User: The target is a BlaI/MecI/CopY family transcriptional regulator from Candidatus Dojkabacteria, possibly just one domain of it.

Target sequence: MLGELEQKIMNVIWASNCPLKPAQVQSALCCDLAYTTVMTVMKRLTDKGLLTREKKGNTYYYFGTTAKTDYAKNHLRKLFDSLVDSYGNVAISEFVGSLKDNPKDIQKLVDYLNNQDDQS

Starting minibinder: SEERERILEYVDKAIEIARKKGQIAGMIALLGIIQILLDAGDPELALEALERFEAGMSPEDLERDREEFEQMRELIKELVEEKRRREAQ

In silico complex, binder last:
């Protein structure tokens, strides 16, 4: 999960239709934050792969590597995978992976889990 | 709609799985349903599915996995808000 300031910065980036300079992000945050604090957190988000940047003249412009919707779905998928791993059955993980290729597969998932045995 | 009722029936089956096989198995089924709904562009029904599953759980079960339920709810609510913003454009 993102920290509070990281989330606020990502929300500013995701709401923008264009790449932003750190000063524009600072302005949009409605907080009394030092420019260097905003830069440090944006660098951290870039290192995490959530932002990328492009140099235009002497200035870097930042944009999200993914849309907000893709980020949220990916996080839910990570939670799903974590639960499958905790359940400790690799066959479940492989079965679930096959269902995402067929969006009508809710019934198959429910039937599989209802009928499965935790031991081979 | 008919699709909504079908989905909620599947959520009721996930609740039954939670009772029979444990809450982790039920949550796996629920998250499978949610991911399919999100891929179909229906985060509102995904939120409803989560709420229905939670209503089928005891307070003790909900508290045991409180962080997971809070994460699901927050992320789905963000997707509902994003869909509303895109439709308003």
């Amino acid at each position: 999960m993102l920290g509070e300031l990281e989330q606020k910065i990502m929300n500013v980036i995701w709401a923008s239709n264009c790449p932003l300079k750190p000063a524009q992000v600072q302005s949009a945050l409605c907080c009394d934050l030092a420019y260097t604090t905003v830069m440090t957190v944006m660098k951290r988000l870039t290192d995490k792969g959530l932002l990328t940047r492009e140099k235009k003249g002497n200035t870097y412009y930042y944009f999200g590597t993914t849309a907000k919707t893709d980020y949220a779905k990916n996080h839910l998928r990570k939670l799903f995978d974590s639960l499958v791993d905790s359940y400790g059955n690799v066959a479940i993980s492989e079965f679930v992976g096959s269902l995402k290729d067929n969006p009508k597969d809710i019934q198959k998932l429910v039937d599989y889990l209802n009928n499965q045995d935790d031991q081979s | 709609s008919e699709e909504r009722e079908r989905i909620l029936e599947y959520v009721d089956k996930a609740i039954e799985i939670a009772r029979k096989k444990g809450q982790i198995a039920g949550m796996i089924a629920l998250l499978g349903i949610i991911q399919i709904l999100l891929d179909a562009g229906d985060p509102e029904l995904a939120l409803e599915a989560l709420e229905r599953f939670e209503a089928g759980m005891s307070p003790e079960d909900l508290e045991r996995d409180r962080e997971e339920f809070e994460q699901m709810r927050e992320l789905i609510k963000e997707l509902v808000e994003e869909k509303r913003r895109r439709e308003a454009q």

How does this design sit?

Expert: All structures and binding effects here are inferred by computation, not observed. The binder's second helix lays Ile28 and Leu31 against a hydrophobic target patch around Phe80. Its first helix meets the target's Ile106 and Val110, and its fourth runs along the target's Lys68 to Leu79.

User: What does K13Y/A29G do? Binder Lys13 rests on target Val110, and Ala29 grazes target Leu109 and Leu113.

Expert: It is predicted to be strongly deleterious, and no reliable binding arrangement emerges. Glycine may destabilize the second helix, though the tyrosine could also be responsible.

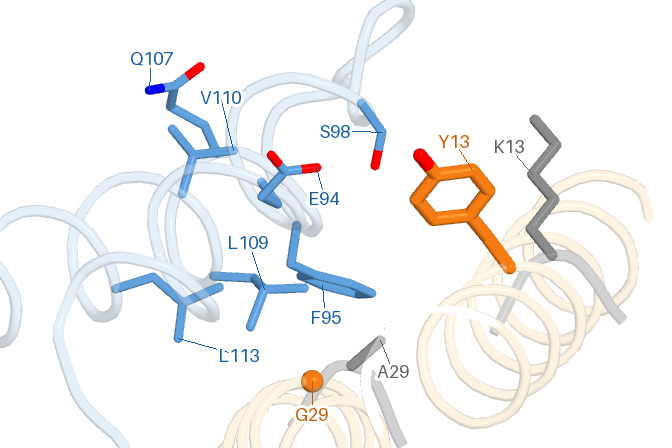
K13Y/A29G near target Phe95, Leu109, Val110 and Leu113, with old side chains gray, new ones orange and target residues blue. Here and below, any dashes link polar atoms that lie close in one sampled model; the text counts only contacts that most of the models share.

User: And Y10W/I17E/A29L/L75F? Binder Tyr10 touches target Ile106 and Gln107, Ile17 touches Val110 and Leu113, Ala29 grazes Leu109, and Leu75 meets Ala72, His75 and Leu76.

Expert: This candidate is also predicted to be highly deleterious, with its placement uncertain. Added bulk may crowd the interface, and glutamate suits hydrophobic neighbors poorly.

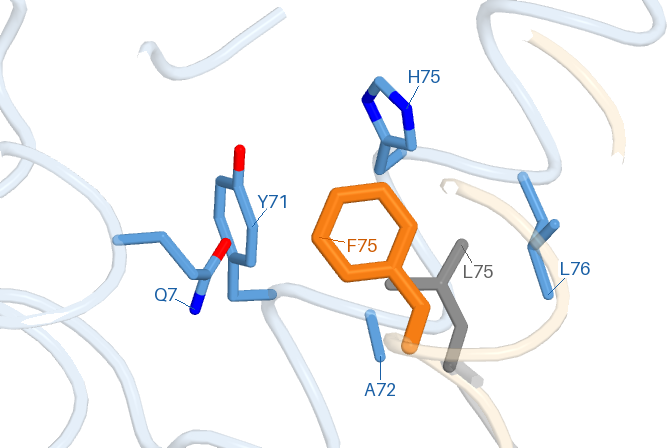
L75F beside target Ala72, His75 and Leu76.

User: What about L79A/E82Y? Binder Leu79 sits against target Thr69 and Ala72, while Glu82 brushes Lys68 and Thr69.

Expert: The predicted effect is severely deleterious, leaving no dependable model of the complex. Alanine plausibly gives up packing, and tyrosine removes a negative charge near the target's lysine.

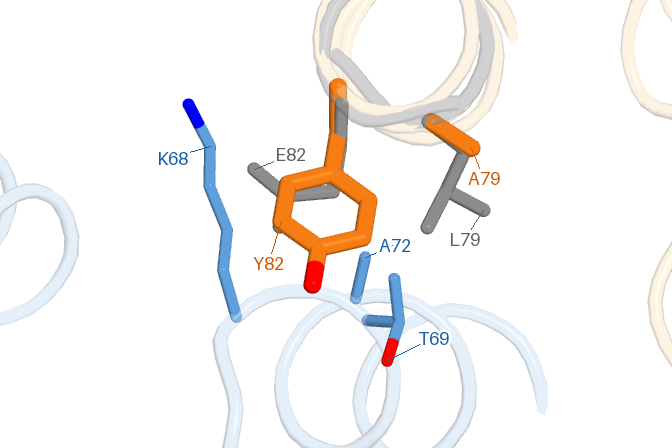
L79A/E82Y laid onto the earlier pose, near target Lys68, Thr69 and Ala72.

User: How does R6E/Y10F/M27G/L31F fare? Binder Arg6 skims target Gln107, Tyr10 hydrogen-bonds to it, Met27 touches Leu83, and Leu31 covers Leu79 and Phe80.

Expert: It is predicted to be very deleterious, and the binder finds no convincing position. Losing the tyrosine hydroxyl, putting glycine in a helix and enlarging Leu31 could each contribute.

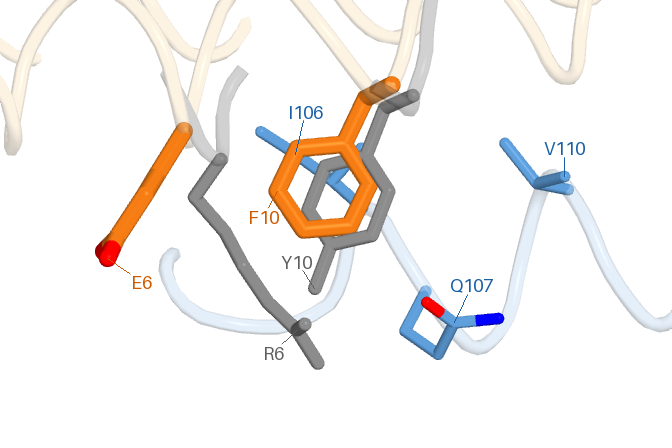
R6E/Y10F laid onto the earlier pose, near target Ile106 and Gln107.

User: Consider I28V/I33V/E68L/Q71N. Binder Ile28 nestles among target Phe80, Leu83, Val84, Tyr87 and Leu113, and Ile33 touches Ile106. Glu68 meets target Leu79, which Gln71 only grazes.

Expert: These edits are predicted to be deleterious, again without a trustworthy pose. Valine may underfill the space at binder position 28, but that edit is not isolated.

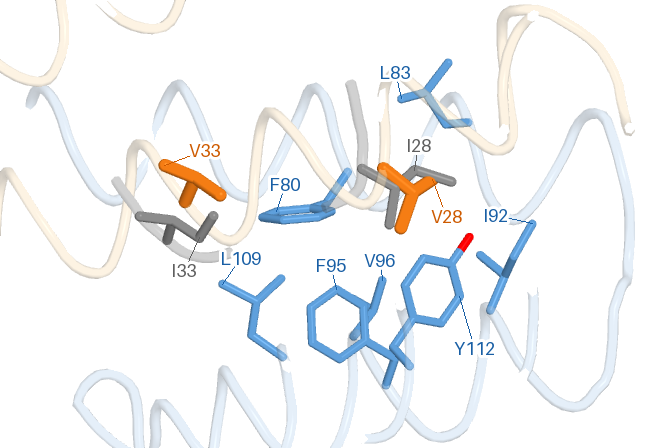
I28V/I33V near target Phe80, Leu83 and Phe95.

User: And K21E/I28K? Binder Lys21 hydrogen-bonds to the backbone of target Gln116, and Ile28 occupies that hydrophobic patch.

Expert: The pair is predicted to be sharply deleterious, and how it would dock is unclear. Burying lysine among nonpolar groups is probably costly, and glutamate cannot donate the original hydrogen bond.

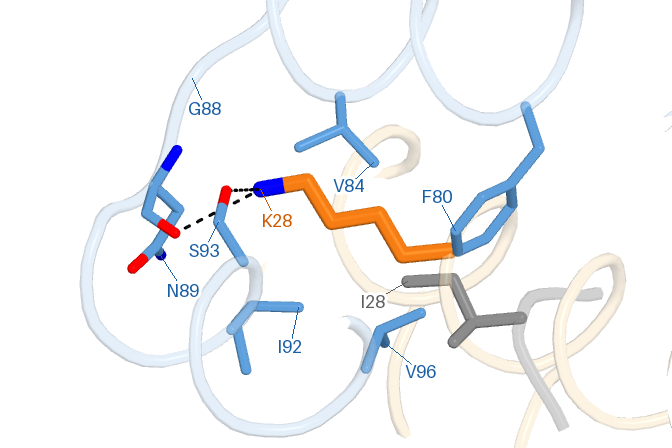
I28K near target Phe80, Val84 and Ile92.

User: What happens with K21R/E78M? Binder Lys21 has that bond to target Gln116, and Glu78 lies against target Lys68.

Expert: This is predicted to be beneficial and becomes the running best. The pose shifts: binder Arg21 forms a salt bridge with target Glu94 and a backbone hydrogen bond with Tyr87, while Met78 packs against target Trp14, Lys68 and Tyr71. Binder Asp39 loses its salt bridge to target Lys73, but Glu81 gains one to target Lys68. Both arginine's charge pairing and methionine's fit against aromatic rings may help.

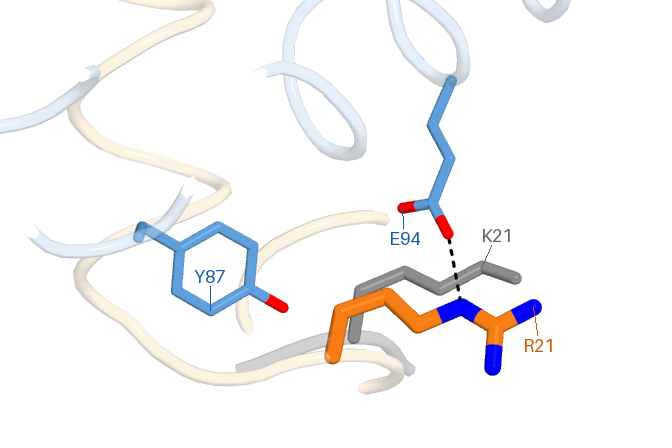
K21R with target Tyr87 and Glu94, the old binder laid onto the new pose.

User: From there, what about I28L/E82D? Binder Ile28 contacts target Phe80, Leu83, Val84 and Tyr87, and Glu82 now rests on Thr69.

Expert: Against the running best, it is predicted to be deleterious. Leucine keeps the same partners, but aspartate hardly reaches the target, and binder Glu81 loses its salt bridge. The shorter acid or leucine's different branching may loosen the fit.

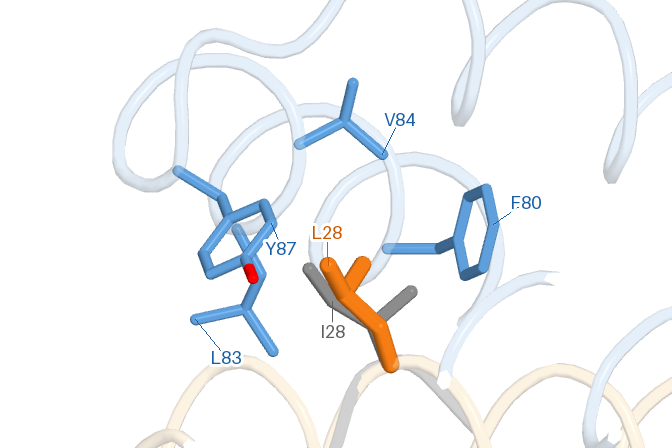
I28L among target Phe80, Leu83, Val84 and Tyr87, the old binder laid onto the new pose.

User: And E68V/I76F? Binder Glu68 lightly touches target Leu79 and Leu83, and Ile76 brushes target Leu76.

Expert: A large deleterious effect is predicted. Valine now packs against target Leu79 and phenylalanine against target Leu76, but binder Ile24, Leu31 and Met72 each lose packing. The new contacts may displace more useful ones.

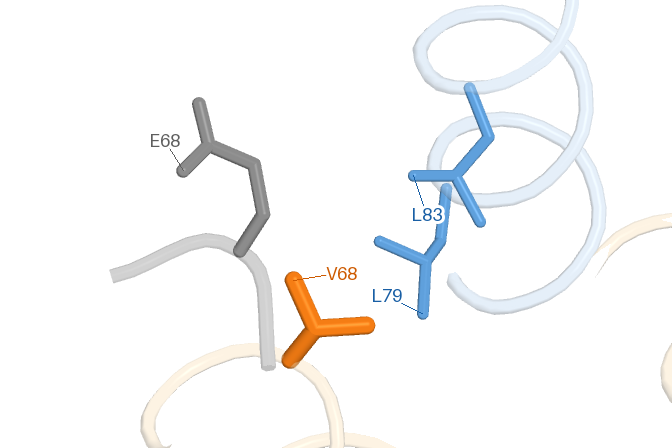
E68V beside target Leu79 and Leu83.

User: What of I33V/R86W? Binder Ile33 now leans on target Phe95, and Arg86 skims Thr69.

Expert: The change is predicted to be neutral, so it is not carried forward. Valine only grazes target Ile106, and tryptophan finds no lasting partner. Neither original side chain appears essential.

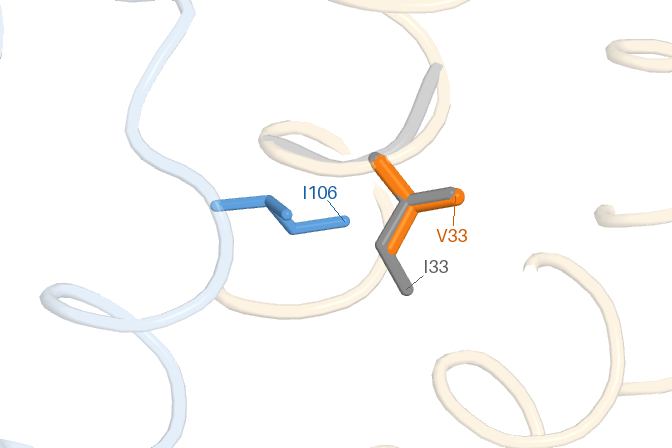
I33V near target Ile106, the old binder laid onto the new pose.

User: How about G32A/I33T? Binder Gly32 scarcely meets target Phe80, and Ile33 contacts Phe95.

Expert: Predicted to be beneficial, this pair joins K21R/E78M in the running best. Binder Ala32 packs against target Phe95 as Thr33 draws back from it. Binder Tyr10 also gains that ring and a hydrogen bond to target Asp105. Alanine may fill a small gap and steady the helix, though threonine's share is unknown.

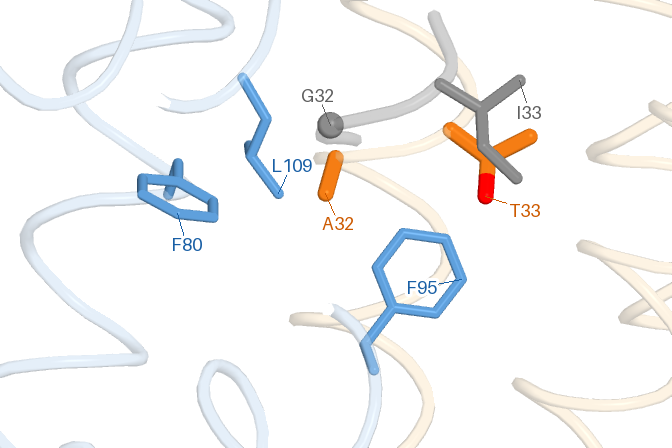
G32A/I33T near target Phe80, Phe95 and Leu109.

User: What does A29G/M72R do? Binder Ala29 now sits against target Phe95, and Met72 against target Leu79.

Expert: It is predicted to be markedly deleterious. Glycine nearly loses Phe95. Arginine packs against target Leu76 and Leu79 and hydrogen-bonds to the latter's backbone, but binder Lys20, Ala25 and Ile28 lose contacts. The missing methyl group and a charge among leucines are both plausible causes.

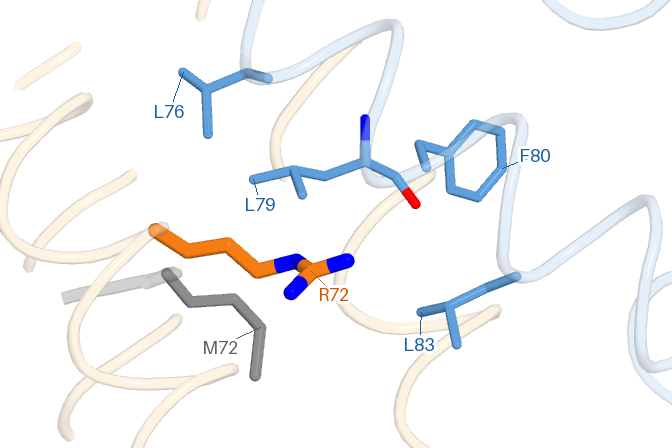
M72R near target Leu76, Leu79 and Phe80.

User: And K13V/R21L/A32T/R86H? Binder Lys13 touches target Ser98, Arg21 touches Val90 and pairs with Glu94, Ala32 meets Phe95, and Arg86 grazes Thr69.

Expert: Together they are predicted to be deleterious. Valine reaches target Phe95, threonine contacts Phe95 and Leu109, and histidine has no stable partner. Leucine makes a backbone hydrogen bond with target Tyr87 but cannot form the salt bridge. That loss may matter, as may polar threonine in a hydrophobic spot.

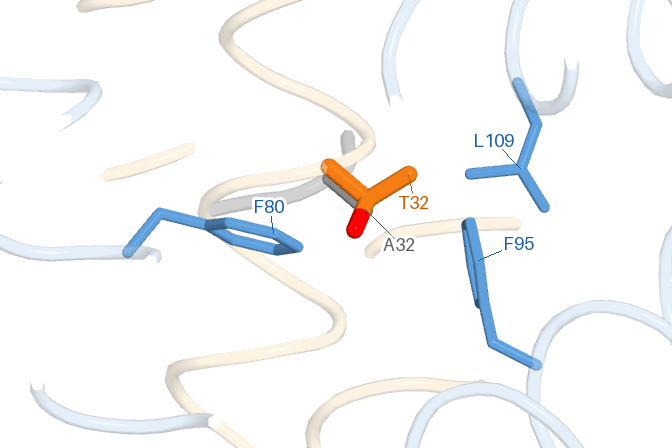
A32T near target Phe80, Phe95 and Leu109.

User: What about A25I/L31I? Binder Ala25 lies against target Tyr87, and Leu31 against target Leu79 and Phe80.

Expert: The prediction is strongly deleterious. The binder shifts, Ile25 leaves target Tyr87, and Ile31 keeps only Phe80. Binder Tyr10 also loses target Phe95 and Leu99. Branching close to the backbone may stop the second helix from seating as before.

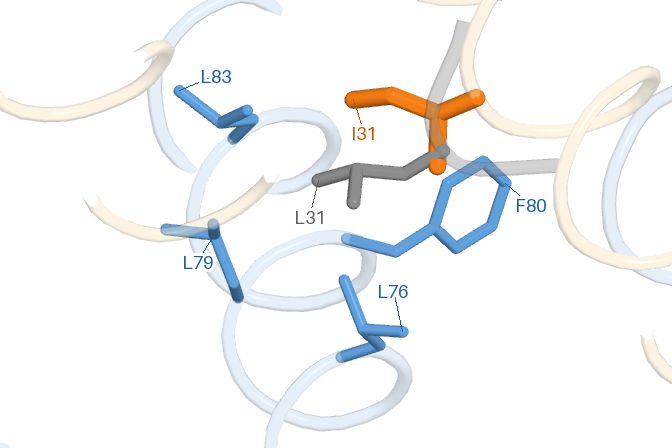
L31I near target Leu76, Leu79, Phe80 and Leu83.

User: How does E9R/I24V/L38A/R86K fare? Binder Glu9 has no regular target contact, Ile24 touches target Leu83 and Tyr87, Leu38 touches Lys73, and Arg86 brushes Thr69.

Expert: This set is predicted to be beneficial, and all of it enters the running best. Val24 and Ala38 keep their partners, while Arg9 and Lys86 hold none. Binder Ile34 and Gln35 gain target Leu76, and Asp39 regains its salt bridge to Lys73. Smaller side chains may let the helix settle closer, but no single edit can be credited.

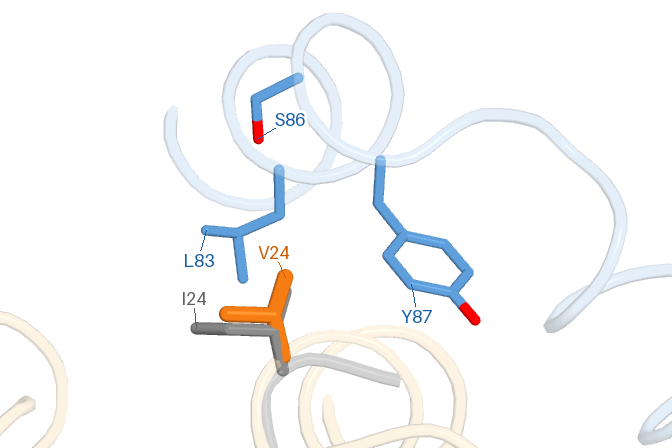
I24V beside target Leu83, Ser86 and Tyr87.

User: And L31R/E82Q? Binder Leu31 covers target Leu79 and Phe80, and Glu82 contacts target Lys68 and Thr69.

Expert: It is predicted to be highly deleterious, yielding no credible docked structure. Arginine probably brings charge into the hydrophobic patch, while glutamine removes it from beside a lysine.

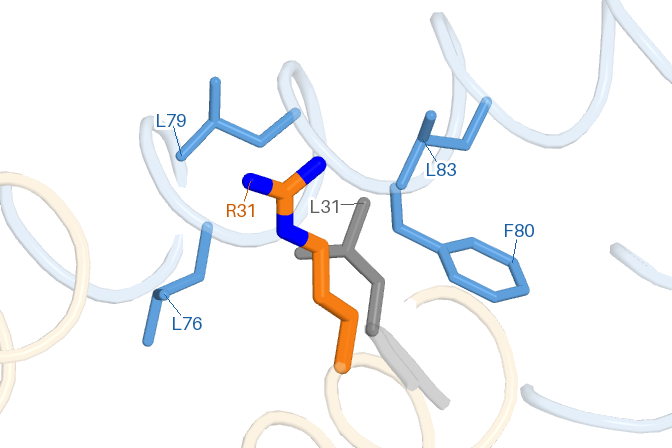
L31R near target Leu76, Leu79, Phe80 and Leu83.

User: Which design comes out best overall?

Expert: The one carrying E9R/K21R/I24V/G32A/I33T/L38A/E78M/R86K. It is predicted to be far better than the start, with a confidently modelled interface.

Final sequence: SEERERILRYVDKAIEIARKRGQVAGMIALLATIQILADAGDPELALEALERFEAGMSPEDLERDREEFEQMRELIKMLVEEKRRKEAQ

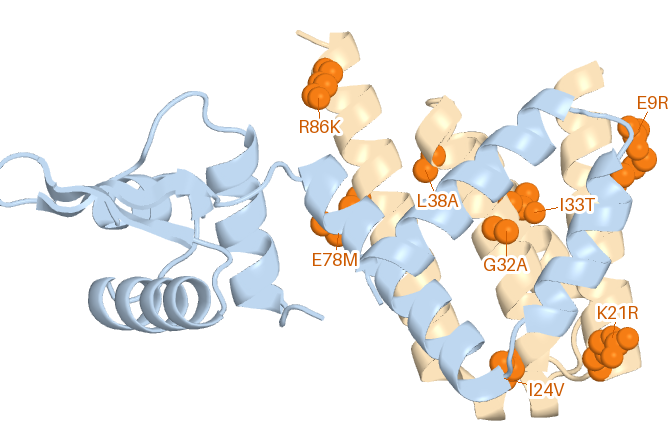
The final complex, with the target pale blue, the binder pale orange and side chains that differ from the start as orange spheres.

User: What does this target want from a binder?

Expert: Since the edits come in groups, each preference is an inference. The predictions favor a hydrophobic second helix, with binder Ile28 and Leu31 on the target's Phe80 patch and alanines at 25, 29 and 32 facing target Tyr87 and Phe95. On the first helix, they favor Tyr10 bonding to target Asp105 and Arg21 pairing with Glu94. On the fourth, they favor nonpolar Leu75, Met78 and Leu79, with Met78 against target Trp14 and Tyr71. Acidic groups complete the rim: binder Asp39 by target Lys73, and Glu81 and Glu82 by target Lys68.

Binder positions 33 and 86 appear more forgiving. The predictions disfavor charge at 28, 31 or 72, glycine at 27 or 29, even conservative swaps of Ile28 or Leu31, and extra bulk that gains a local contact at the expense of the central packing.